# A minibinder for an HPr family phosphocarrier from Bacillota

Target sequence: MIVRELEVLNELGFHSRVACRITRSAGEFQSSVHVKKNGQSFDLKNVTGVMMANAKHGDVVTVEIEGPDEEAAAAAMEKLFAEKFGER

Starting binder: SDEDKEIEKLIKKLTKPLLKLMVIQIIEEEDDDDDDDDDEDEIEELAKAQKEDFDKLIEHGVSQKKLAKVFKRVEKNAKQLKKEIKKKKKKKR

This is the structural model for those sequences.
Amino acid sequence: MIVRELEVLNELGFHSRVACRITRSAGEFQSSVHVKKNGQSFDLKNVTGVMMANAKHGDVVTVEIEGPDEEAAAAAMEKLFAEKFGER
Amino acid sequence: SDEDKEIEKLIKKLTKPLLKLMVIQIIEEEDDDDDDDDDEDEIEELAKAQKEDFDKLIEHGVSQKKLAKVFKRVEKNAKQLKKEIKKKKKKKR
Repeated sequence: MIVRELEVLNELGFHSRVACRITRSAGEFQSSVHVKKNGQSFDLKNVTGVMMANAKHGDVVTVEIEGPDEEAAAAAMEKLFAEKFGER
Repeated sequence: SDEDKEIEKLIKKLTKPLLKLMVIQIIEEEDDDDDDDDDEDEIEELAKAQKEDFDKLIEHGVSQKKLAKVFKRVEKNAKQLKKEIKKKKKKKR
């Protein structure tokens, strides 16, 4: 299992376009990808999960990745968050 | 009740920006061009509207199950629009 603390850097935070981008990226991998926030776990392969996580600009979320391709999945999540999900 | 009416109004208001933002993402995945800069004001407006209405629904205590049904319906509509966009691209060629 890989655990990463990732900051939400885009000004708009999580919304439905971001949820689609996160879900598509996470869905490329066999590994599970979850955000832990406020004692709850949200599945990043599900648009509803990302929306319910409701992370805002400046939030630091704990992302847990576990599976056969967890290193690639973690790298993909790190890159996606660092690139602000392609937003300014 | 008045609260139930407000919740239905918020769900209706939420659906449009939710759908539009998903469709914008679908178009970008297909085209992969640099229109992102031209659309940023629209994306910001839609995202703010979506978050405002979504936050209000959470405050009213709307269940995750009900919200999931809304998201699922909008996602289904977005996938249908993706199929229509593909048809138009093929016709133009």

None of these binders was made or assayed, so every structure and every effect on binding is a prediction.

## The target's S16 and its neighbours

The first step combined Q25→T and Q50→E, and the design ranked better, becoming the parent. On binder helix 1, the shorter T25 still lay against target R17 and C20 but no longer reached R21. On helix 2, E50 kept glutamine's hydrogen bonds to target S16, backbone included, while leaving target H15 and M51. A carboxylate is a good acceptor for such bonds, which may have helped, though neither swap was tried alone.

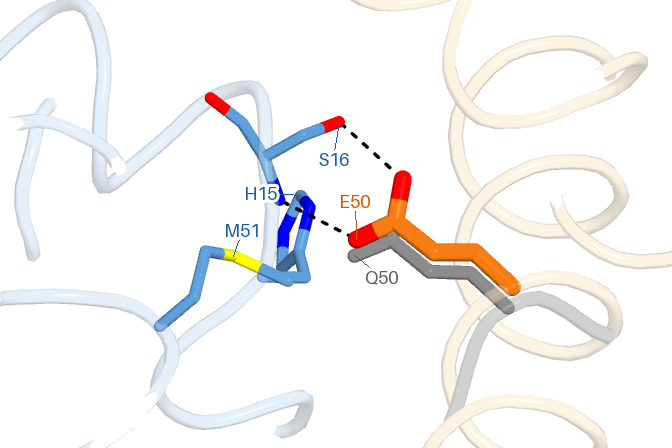
Q50→E beside target H15, S16 and M51, with the old side chain gray, the new one orange and target residues blue. Each close-up shows one of several predicted models, with close polar atoms joined by dashes; the description keeps to bonds found in a majority of the models.

With E30→V and K51→M, the prediction hardly moved, and the parent was kept. Binder E30 had only grazed target R24, and valine found no lasting partner. Methionine gave up the lysine's hydrogen bond to the target L12 backbone, but packed against H15 and K56 without placing a positive charge beside the latter. Gains and losses may have cancelled.

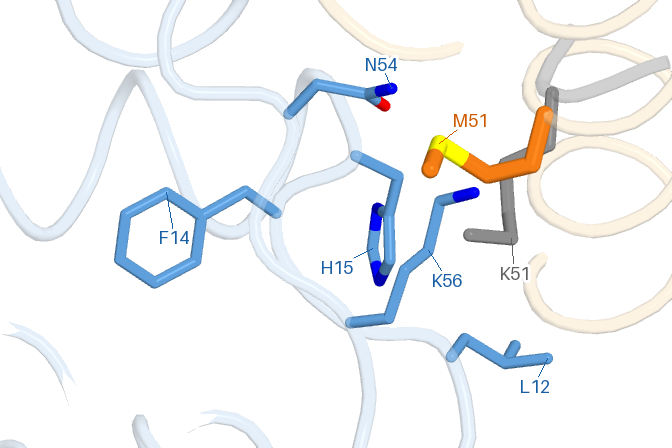
K51→M with target L12, H15 and K56.

The pair E28→Q and F54→W ranked worse and was dropped. Binder E28 had formed salt bridges with target R17 and R21, whereas neutral glutamine kept only a hydrogen bond to R17. Tryptophan stayed on target M51 and M52 and bonded to the M51 backbone, but lost N54. The missing charge is a plausible cause, although the larger ring may have contributed.

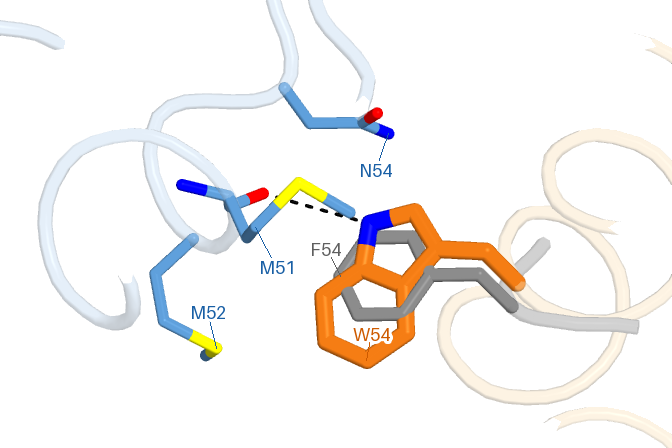
F54→W with target M51, M52 and N54.

L21→K with K51→I made the modelled interaction far weaker, so the parent stayed. Binder position 21 was marginal to the interface with either residue. Isoleucine packed on target L12 and H15 without the lysine's backbone hydrogen bond, and binder helix 1 lost contacts with target S16, R17 and R21. That pattern suggests the helix had shifted, but does not reveal which swap moved it.

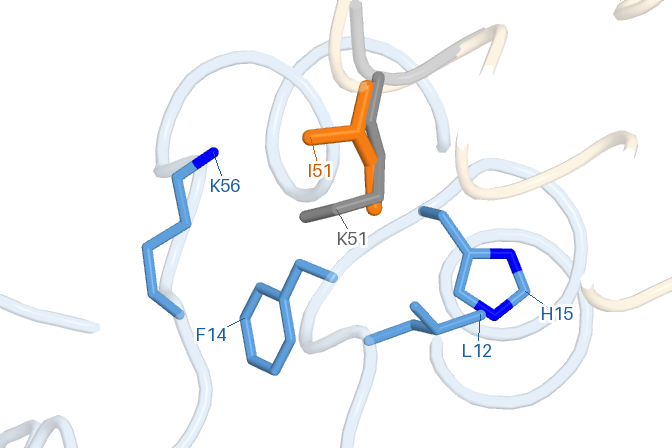
K51→I with target L12, H15 and K56.

A47→L and D55→M came out far behind in the prediction and were discarded. Leucine added target L12 to the H15 contact that alanine already made. Methionine, however, merely brushed target N54 and K56, where binder D55 had held a salt bridge to K56. Losing that charge pair may have outweighed the extra packing.

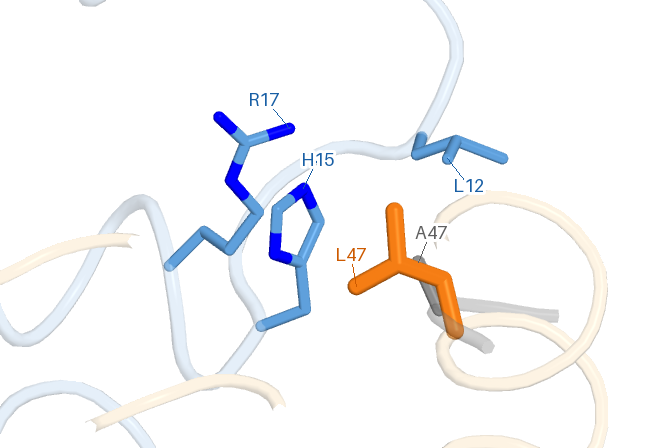
A47→L with target L12, H15 and R17.

## The arginine face and the methionine patch

The next step paired E29→I with K51→M. It ranked far better and supplied the new parent. Binder E29 had made a salt bridge and a hydrogen bond with target R24; isoleucine instead lay across C20, R21 and R24, where the arginines' hydrocarbon stems offer nonpolar surface. Binder M51 settled against target F14, H15 and K56. Because K51→M had brought no net gain alongside E30→V, I29 or the combination is the likelier explanation.

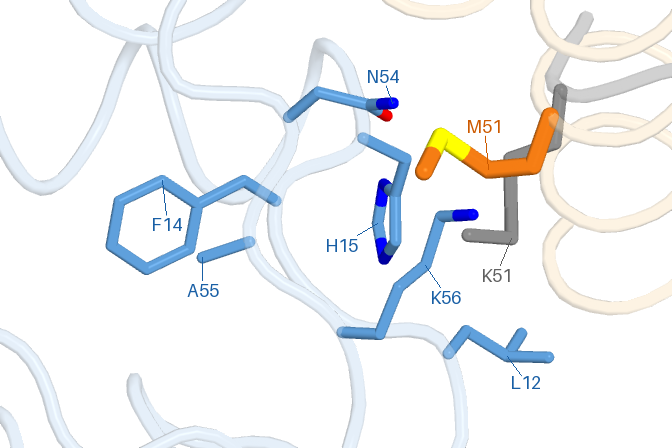
K51→M with target F14, H15 and K56.

After I43→W and Q64→H, the modelled interaction was weaker, and neither swap was kept. Tryptophan extended from target R17 to H15 and E87, but binder E40 lost its salt bridge to R17. On helix 3, histidine still touched target M52 but lacked glutamine's hydrogen bond to Q40. Broader packing apparently did not repay the polar losses.

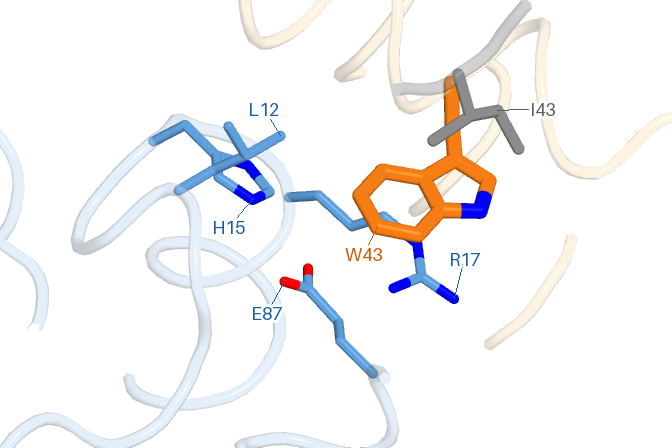
I43→W with target H15, R17 and E87.

I43→V together with F54→T finished about level, leaving the parent in place. Valine preserved the contact with target R17. Threonine lost phenylalanine's packing on target M51 and N54, while binder M22 and D55, respectively, picked up those residues. This compensation may explain why the ring proved dispensable.

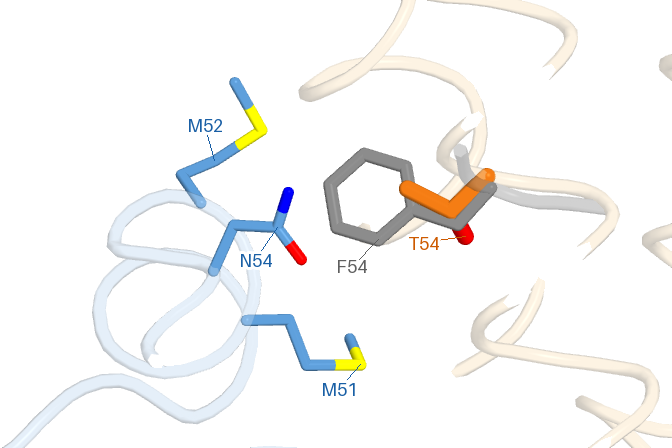
F54→T with target M51, M52 and N54.

The helix 3 swaps L67→A and F71→H ranked far worse and were set aside. Alanine still touched target M52, though with much less side chain to offer. Binder F71 had covered target T48, M51 and M52, whereas the more polar histidine met only V47. Together the swaps probably left the target's methionines with too little hydrophobic cover.

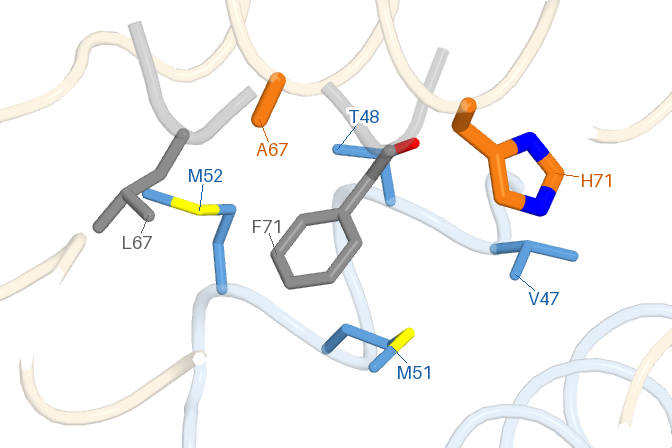
F71→H and L67→A with target V47, T48, M51 and M52.

## Around the target's H15, S16 and T48

E28→D and A47→I made little difference to the ranking, so the parent stood. The shorter aspartate retained the salt bridge to target R17 but not R21, while binder E30 gained one to R24. Isoleucine touched target L12 and H15, as leucine had earlier. Position 47 could thus accept some bulk, which points suspicion for the earlier loss toward D55→M without proving it.

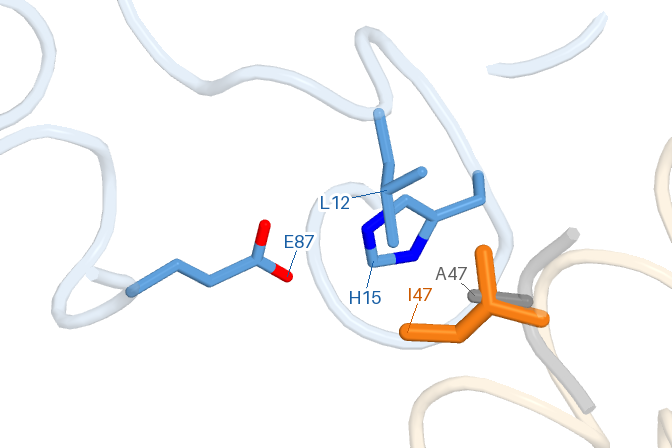
A47→I with target L12, H15 and E87.

L18→F plus K72→R came out behind in the prediction and went no further. Phenylalanine packed on target S16, which leucine had scarcely reached, and arginine added a hydrogen bond to the existing contact with target T48. These contacts do not account for the decline.

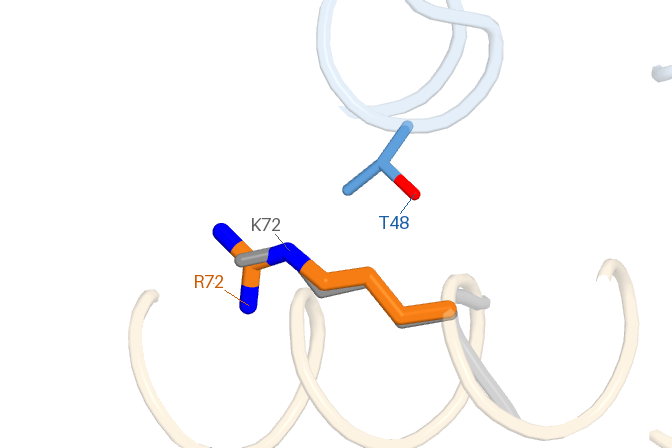
K72→R with target T48.

Introducing M22→Y and E75→F left the modelled interaction essentially unchanged, and the parent was retained. Binder position 22 traded target S16 for C20, and phenylalanine at 75 reached target M51 as well as V47. The aromatic rings were accommodated but brought no net benefit.

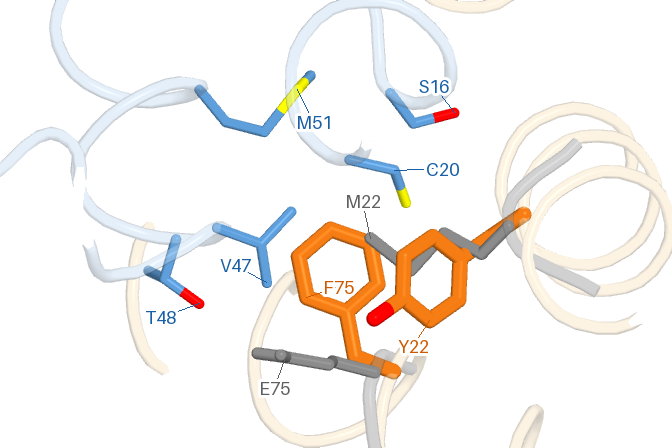
E75→F and M22→Y with target S16, C20, V47 and M51.

With A47→R and E50→N the design ranked far worse and was abandoned. No reliable binding arrangement emerged, so the new contacts could not be read. In the parent, A47 had rested on target H15 and E50 had hydrogen-bonded to S16. A long cation near the target's R17, a shorter neutral partner for S16, or both could have unsettled this region.

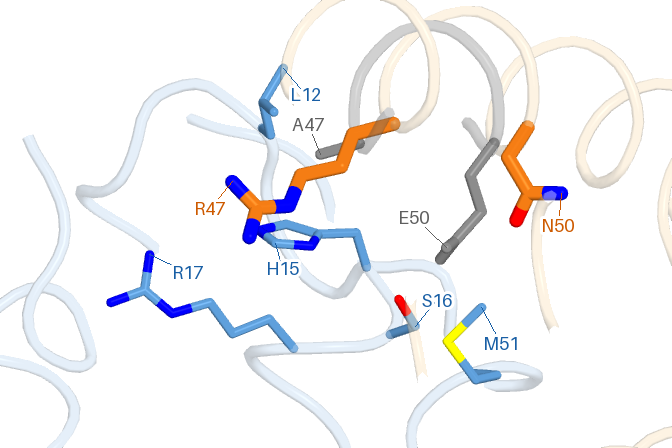
A47→R and E50→N with target H15, S16 and R17.

E50→M and I58→L made the modelled interaction much weaker, and again the parent remained. Leucine packed more closely on target N54 than isoleucine had. Methionine touched target S16 and M51 but could not reproduce the glutamate's hydrogen bonds. Since both steps that removed E50 fell far behind, those bonds probably anchor helix 2, although each step included another swap.

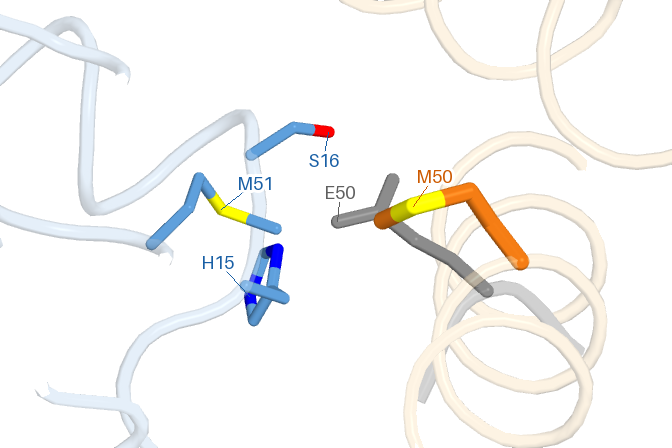
E50→M with target H15, S16 and M51.

## The target's M51 and the R88 edge

P17→L with F71→I came out ahead in the prediction and became the parent. Binder position 17 had no stable contact with the target before or after, but replacing a proline can regularize a helix, and neighbouring L18 now reached target M51. Isoleucine kept the packing on target T48 and M51 while giving up M52. Position 71 therefore did not need an aromatic ring, though the gain could have come from either swap.

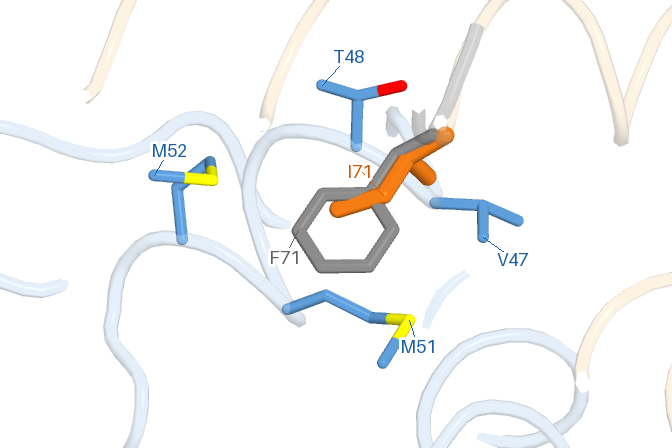
F71→I with target T48, M51 and M52.

K9→A and E44→R ranked about the same as the parent and were not adopted. Binder position 9 stayed clear of the target. E44 had lightly touched target L12, and arginine brought a like charge near R88. Target R17 lost its salt bridge to binder E40 but gained a hydrogen bond from T25, perhaps evening things out.

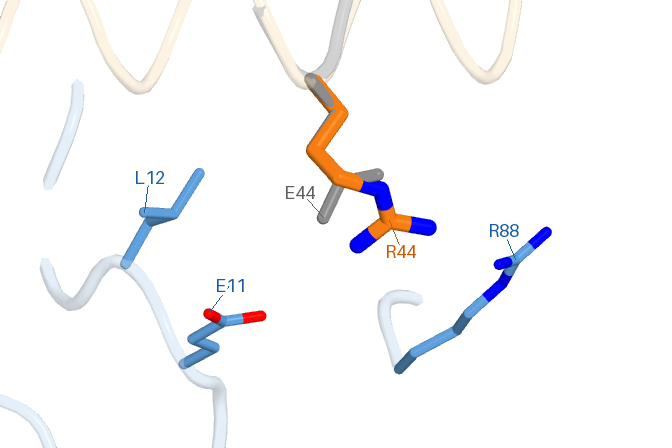
E44→R with target E11, L12 and R88.

## What the target asks of a binder

The best design carried P17→L, Q25→T, E29→I, Q50→E, K51→M and F71→I. It ranked far better than the start, with a confidently predicted interface.

Final binder: SDEDKEIEKLIKKLTKLLLKLMVITIIEIEDDDDDDDDDEDEIEELAKAEMEDFDKLIEHGVSQKKLAKVIKRVEKNAKQLKKEIKKKKKKKR

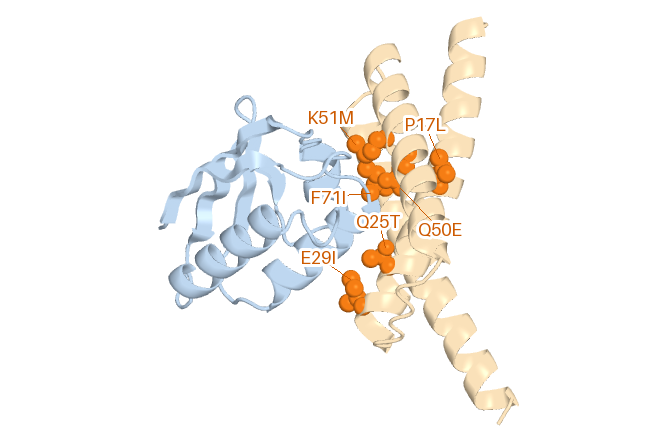
The final complex, with the target pale blue, the binder pale orange and side chains that differ from the start as orange spheres.

The predictions favor a hydrogen-bond acceptor, best represented here by glutamate, at binder position 50 facing target S16. They also favor acids at 28 for target R17 and R21 and at 55 for K56, and glutamine at 64 for Q40. Around these polar contacts, they favor nonpolar side chains: isoleucine at 29 across target C20, R21 and R24, methionine at 51 against F14 and H15, leucine at 67 on M52, and isoleucine at 71 on T48 and M51. Compact residues sufficed at 25, 43 and 47, and position 54 tolerated losing its ring.

Because swaps came in pairs, each preference remains an inference. The predictions argue against removing the hydrogen bonds to target S16, neutralizing the acids at binder 28 and 55, or thinning the hydrophobic cover over the target's methionines. Larger aromatic side chains often added contacts, but no design that introduced one ranked above its parent.